User: The target is the bacterial toxin-antitoxin biofilm protein TabA: MNITSLKTKFPKVYKLIAETDVKALLNGRHDLHDGAYVNVETYITQKRTERRFEAHKKFVDVQMILSGTEIIIVRPVEELKNTVSTPYCADKDIEFYTAPNGGKEHLLKENDALVLFPNEAHMPCVAVEAPQQVHKAVFKLPIEFFA

The starting antibody Fv, numbered sequentially along each chain, is: VH: QVQLQQSGADLVRPGASVKLSCTASGFNYTNIVRHWVKQRPEQGLEWIGRIRPLSGITKYAPKFQDKATLTADTSSNTAYLQLSSLTSEDTAVYYCGRMFGGGSWGQGTTLTVSS VL: DIVMTQSQKLMSTSVGDRVSITCKASQIVDIDVAWYQQKPGQSPKPLIYLAKNRDTGVPDRFTGSGSGTDFTLTINNVQSDDLADYFCLQEYSSSYTFGAGTKLELK

Expert: All structures and binding outcomes here are a model's predictions, not measurements.

User: The first design combines heavy I32V and F100K. Heavy I32 grazes target E19, and heavy F100 rests against target K12, K15 and L16. Should this be considered a gain-of-binding variant?

Expert: No, it is predicted to lose a great deal of binding, so the starting design remains the baseline. No reliable pose emerges. Lysine may be repelled by target K12 and K15, but neither mutation is tested alone.

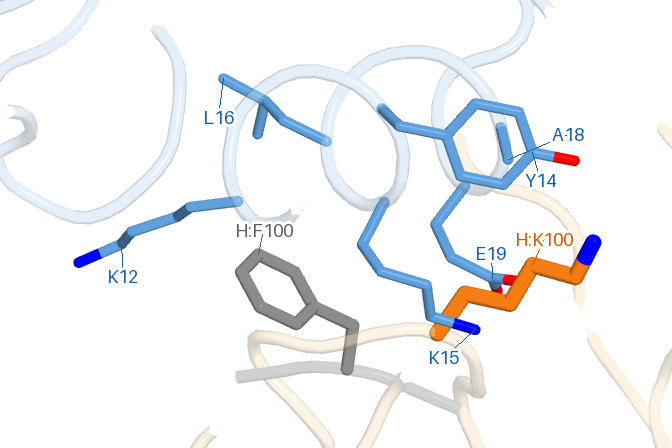
Heavy F100K is overlaid on the starting pose near target K12, K15 and L16, with the old side chain gray, the new one orange and target residues blue. Each close-up shows one of several predicted models, with close polar atoms joined by dashes; some don't hold up in repeat predictions, and the text doesn't count them.

User: Heavy N31 skims target E19, T20, D21, D31 and L32, while heavy V33 packs against target E19 and hydrogen-bonds to it backbone to backbone. What is the expected affinity change for heavy N31F with V33I?

Expert: None to speak of is predicted, so the baseline stays. Heavy F31 bonds backbone to backbone with target D21 and meets L25, H30 and L32, while heavy I33 keeps valine's contacts. Heavy R98 gains a hydrogen bond to target H33, but heavy L54 loses one to target D21, perhaps offsetting the gains.

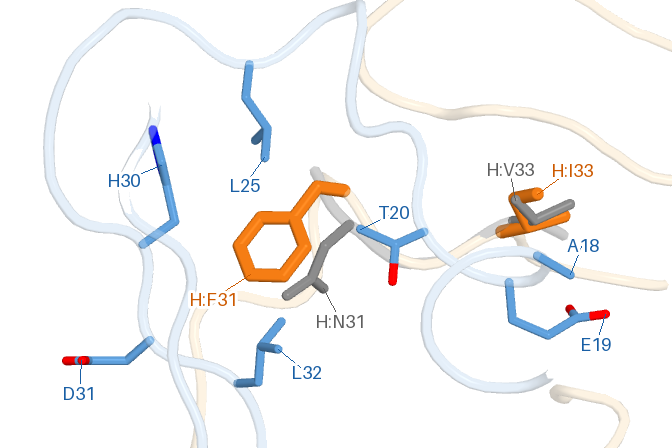
Heavy N31F and V33I appear with target E19, L25, H30 and L32.

User: At those same positions, does heavy N31P with V33A outperform the baseline?

Expert: Yes, it outperforms in predicted binding and becomes the baseline. Heavy P31 bonds to the backbone of target D21 and lies against L25 and L32; heavy A33 keeps only the backbone bond to target E19. Heavy V2 reaches target H33 and heavy R52 bonds to target A18, though heavy L54 loses its hydrogen bond. Proline may steady the loop, but alanine could contribute too.

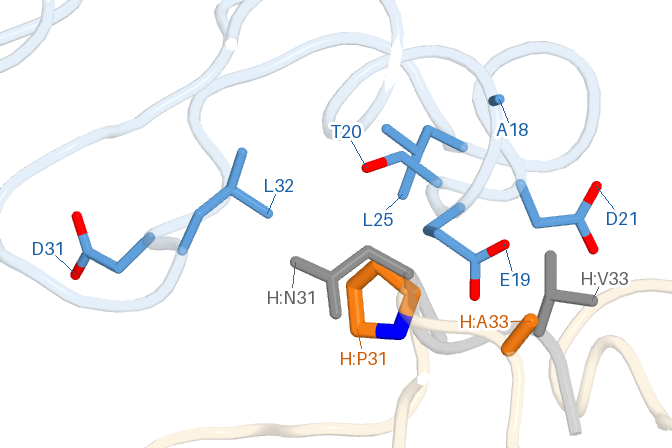
Heavy N31P and V33A appear with target E19, D21, L25 and L32.

User: Heavy S55 hydrogen-bonds to target D21 through both backbone and side chain, and light L50 contacts target K7, P11 and K15. Would heavy S55Y with light L50Q tighten or loosen the grip?

Expert: Loosen it greatly, the model predicts, leaving no trustworthy pose. Losing serine's compact hydrogen bonding is one possible cause.

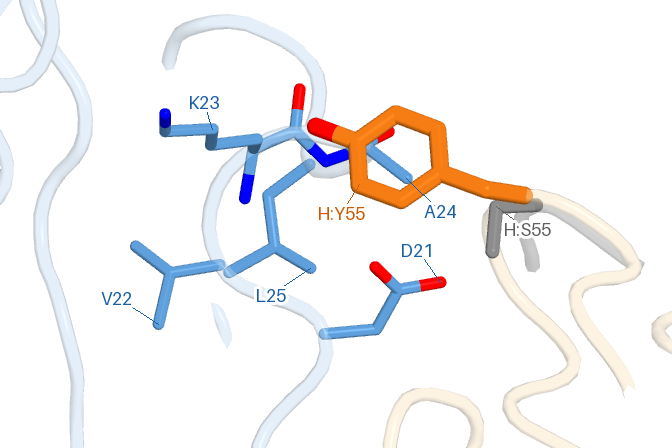
Heavy S55Y is overlaid on the baseline pose near target D21, A24 and L25.

User: Heavy R52 bonds to the backbone of target A18 and leans on D21; heavy F100 now contacts target K15, L16 and E19. Is the antibody a worse binder after heavy R52Y and F100W?

Expert: No, it is predicted to bind about the same, and neither mutation is kept. Both aromatic replacements reproduce the old contacts, which may explain the tolerance, although heavy V2 leaves target H33.

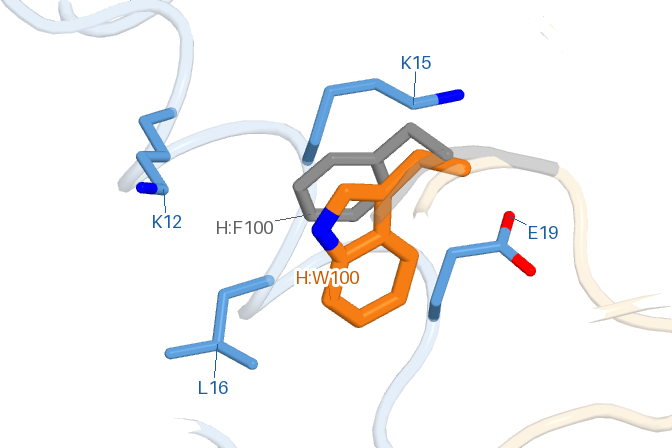
Heavy F100W appears with target K12, K15, L16 and E19.

User: Another design replaces that phenylalanine through heavy F100P and adds light Y49I, where the framework tyrosine touches target P11, K12 and K15. Does it gain binding?

Expert: No, predicted binding falls sharply. The pose shifts, heavy P100 misses target L16, and light I49 misses target P11. Packing by heavy V2 and light D32 also disappears. The smaller side chains may support this surface poorly.

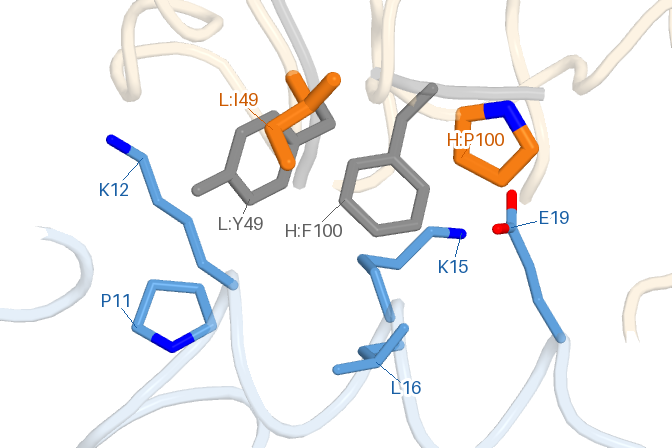
Light Y49I and heavy F100P appear with target P11, K12, K15 and L16.

User: Heavy M99 brushes target K15 and E19, and light Y96 just reaches target E19. What affinity change is expected from heavy M99K with light Y96H?

Expert: A decrease is expected. Heavy K99 stays marginal and light H96 has no lasting contact, while heavy L54 regains its bond to target D21. These contacts do not explain the decline.

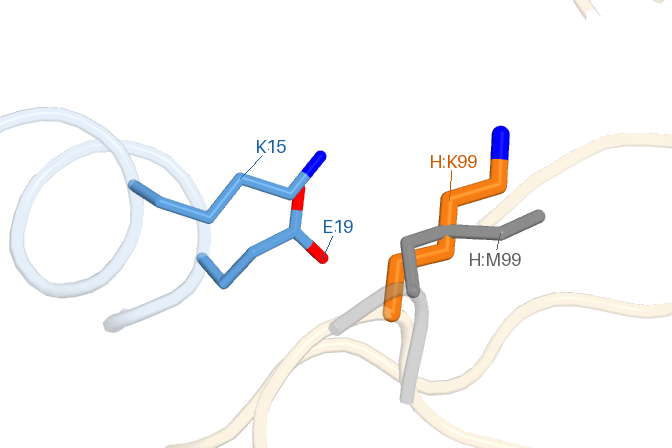
Heavy M99K appears with target K15 and E19.

User: Heavy S55N alone replaces the serine that bonds twice to target D21. Does it outperform the baseline?

Expert: No, it underperforms by a wide margin in predicted binding. Asparagine keeps a side-chain hydrogen bond to target D21, but the backbone bond disappears. Serine's short hydroxyl side chain probably lets both bonds form together.

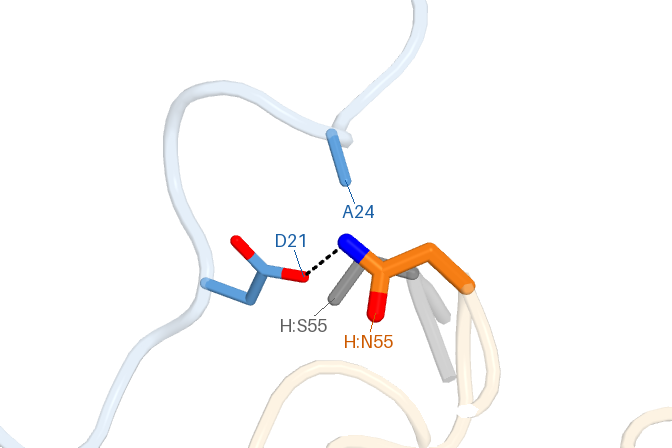
Heavy S55N appears with target D21 and A24.

User: Heavy F100 sits against target K15, L16 and E19, and light N53 against target P11. Would heavy F100P with light N53D tighten or loosen the grip?

Expert: Loosen it, by prediction. Heavy P100 only grazes target K15, while light D53 still meets target P11. Heavy Y29, I32 and R52 gain contacts, but light Y49 and L50 each lose one. Reduced packing along the target helix may outweigh the gains.

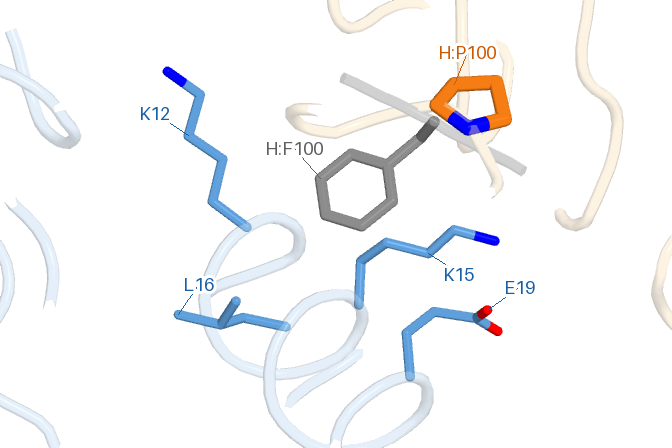
Heavy F100P appears with target K12, K15, L16 and E19.

User: Heavy P31 bonds to the backbone of target D21 and contacts L25 and L32. Is binding worse after heavy P31L?

Expert: Yes, it is predicted to bind worse. Leucine keeps those contacts and adds target H30; heavy L54 regains its hydrogen bond, while heavy V2 leaves target H33. Proline's rigidity may matter more than extra hydrophobic surface.

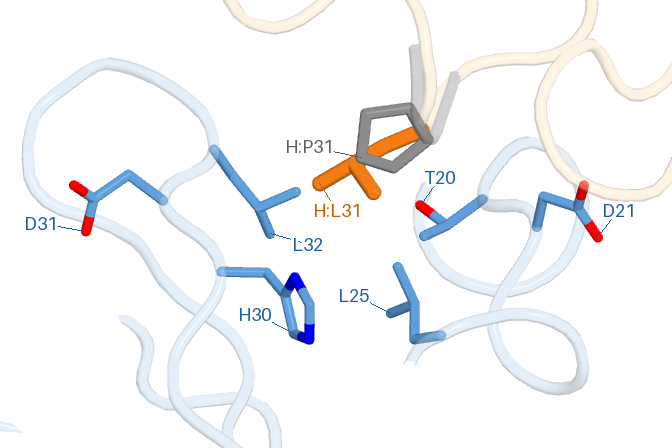
Heavy P31L appears with target D21, L25, H30 and L32.

User: Heavy F27 skims target L32 and H33, and light L50 lies against target K7, P11 and K15. Is heavy F27M with light L50F a gain-of-binding variant?

Expert: No, it loses binding in the model. Heavy M27 meets target D31, light F50 adds target Y14, and heavy F100 reaches target H33. However, heavy V2 and light D32 lose packing. The larger ring might crowd the residues around target K7.

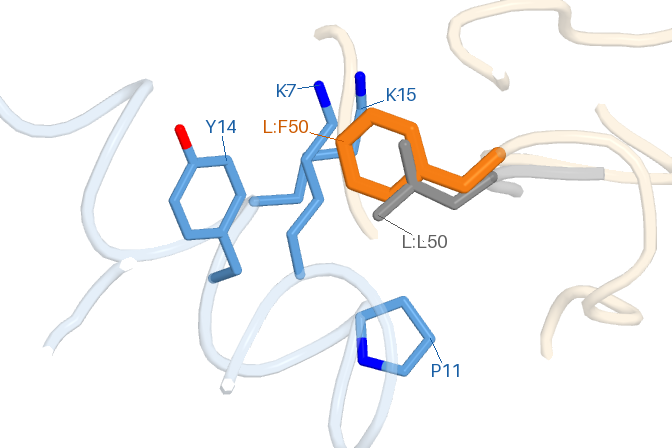
Light L50F appears with target K7, P11, Y14 and K15.

User: Heavy G101, in CDR-H3, makes no consistent target contact. What is the expected affinity change for heavy G101V?

Expert: An increase is predicted, and this mutation joins the baseline. Valine packs against target K12, plausibly using the lysine's hydrocarbon stem. Heavy I32 settles against target E19, heavy M99 gains a backbone bond to target K15, and heavy F100 meets target H33 as heavy V2 leaves it. Replacing glycine may also stiffen the loop.

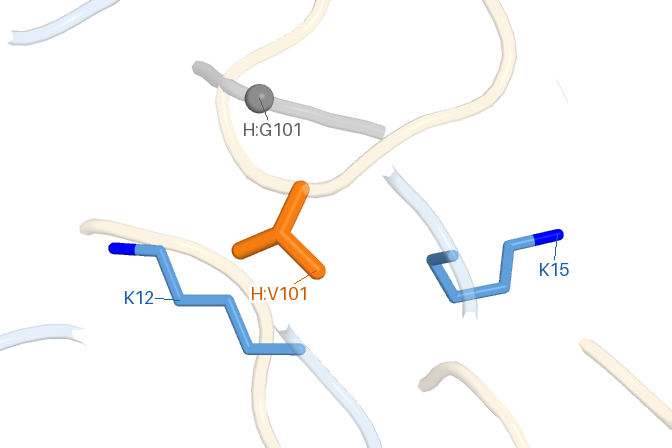
Heavy G101V appears with target K12 and K15.

User: Heavy P31 now contacts target D21 and L25, and heavy F100 contacts target L16, E19 and H33. Does heavy P31N with F100Y outperform this baseline?

Expert: No, it is predicted to underperform. Heavy N31 keeps proline's contacts, heavy Y100 adds target K15, and heavy R52 bonds to the backbone of target T20. The contacts offer no explanation, though lost loop rigidity might.

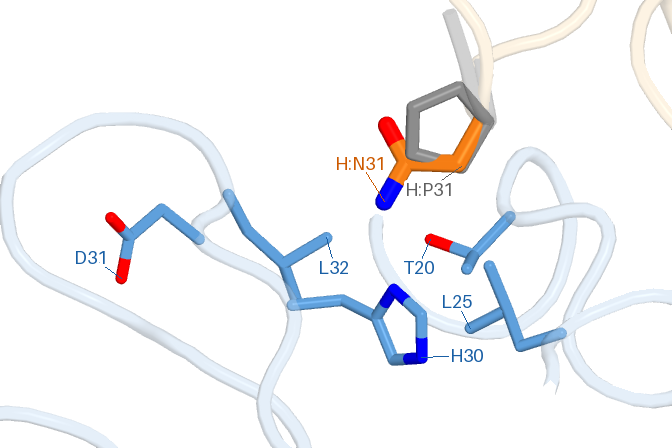
Heavy P31N appears with target T20, L25 and L32.

User: Heavy L54 rests on target A24 and L25, with heavy F100 still against target L16, E19 and H33. Would heavy L54V with F100E tighten or loosen the grip?

Expert: Tighten it, the model predicts, and both mutations enter the baseline. Heavy V54 keeps leucine's contacts and adds packing and a backbone bond to target D21. Heavy E100 preserves the packing and hydrogen-bonds to target H33. Heavy N28, R52 and R98 gain bonds to target D31, T20 and H33, respectively. Valine may let its loop sit closer, and glutamate may suit the nearby histidine and lysines, but their contributions cannot be separated.

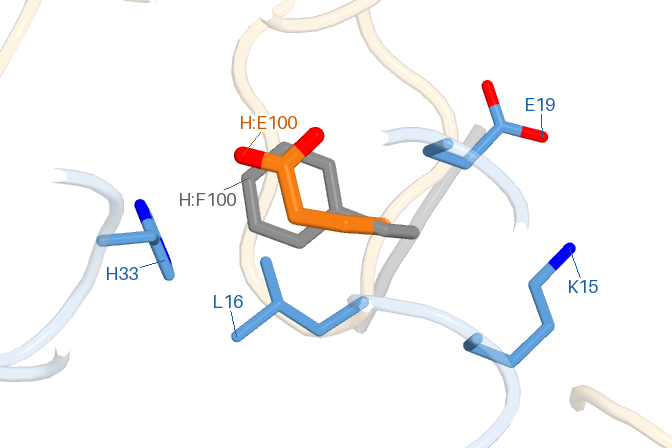
Heavy F100E appears with target K15, L16, E19 and H33.

User: Light D32 packs against target K7 and forms a salt bridge with it; light N53 touches target P11. Is the antibody a worse binder after light D32F and N53I?

Expert: Yes, predicted binding is far worse. Light F32 contacts target K7 and Y14 without the salt bridge, and light I53 stays on target P11. Heavy E100 and G102 lose bonds to target H33, and heavy V54 loses packing against target D21. The missing charge pair is a likely contributor.

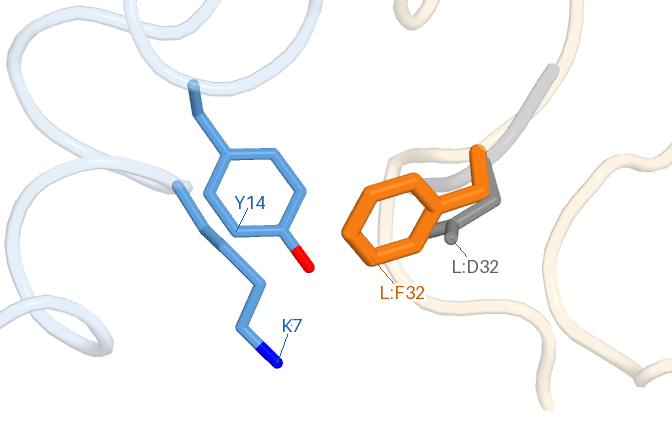
Light D32F appears with target K7 and Y14.

User: Heavy S55 bonds twice to target D21, which heavy G56 only brushes. Should heavy S55M with G56D be considered a gain-of-binding variant?

Expert: No, a large loss is predicted. Heavy M55 trades both bonds for packing against target A24, and heavy D56 makes no stable contact. Heavy N28, R52 and V54 each lose a hydrogen bond, suggesting that the network around target D21 is disrupted.

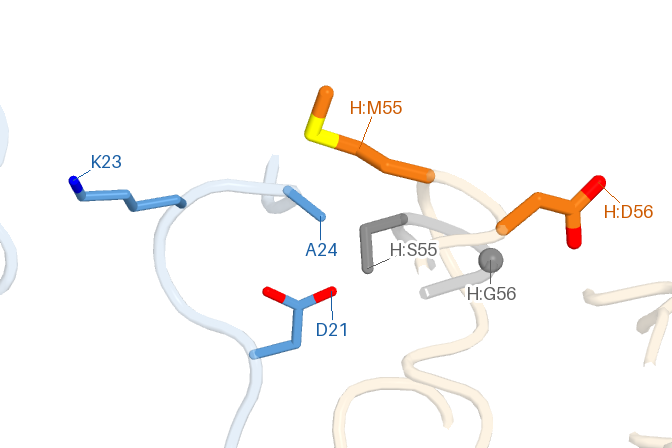
Heavy S55M and G56D appear with target D21, K23 and A24.

User: Which design is best overall?

Expert: The one carrying heavy N31P, V33A, L54V, F100E and G101V, with the light chain unchanged. It has a confidently modelled interface and is predicted to bind far better than the start: VH: QVQLQQSGADLVRPGASVKLSCTASGFNYTPIARHWVKQRPEQGLEWIGRIRPVSGITKYAPKFQDKATLTADTSSNTAYLQLSSLTSEDTAVYYCGRMEVGGSWGQGTTLTVSS VL: DIVMTQSQKLMSTSVGDRVSITCKASQIVDIDVAWYQQKPGQSPKPLIYLAKNRDTGVPDRFTGSGSGTDFTLTINNVQSDDLADYFCLQEYSSSYTFGAGTKLELK

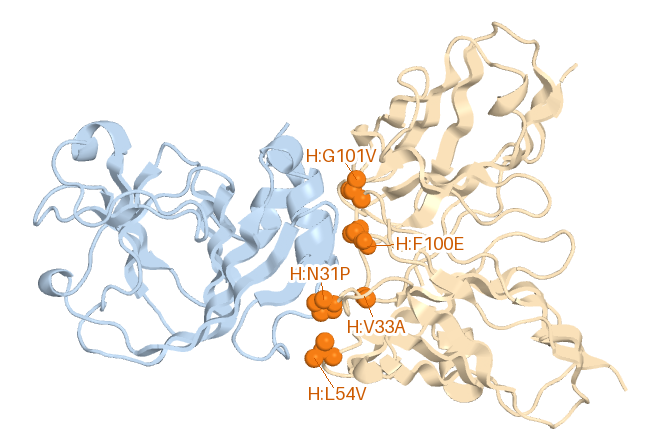
The final complex shows the target in pale blue and the antibody in pale orange, with mutated side chains as orange spheres.

User: What does this target want from a binder?

Expert: The predictions favor close hydrogen bonding around target D21, with serine at heavy 55, rigid proline at heavy 31 and a compact hydrophobic residue at heavy 54. Target E19 is held by heavy H35 and the backbone of heavy A33. In CDR-H3, they favor valine at heavy 101 against target K12 and, at least alongside heavy V54, glutamate at heavy 100 facing target H33.

On the light chain, they favor keeping acidic D30 and D32 at target K7, light E91 at target K15, and light Y49, L50 and N53 packed around target P11.

The clearest changes to avoid are enlarging heavy S55 and swapping heavy P31 for leucine. Lysine at heavy 99 or 100, proline at heavy 100 and removal of the light D32 charge also look unfavorable, though each appears only alongside another mutation. Extra contacts from bulkier side chains do not by themselves improve predicted binding.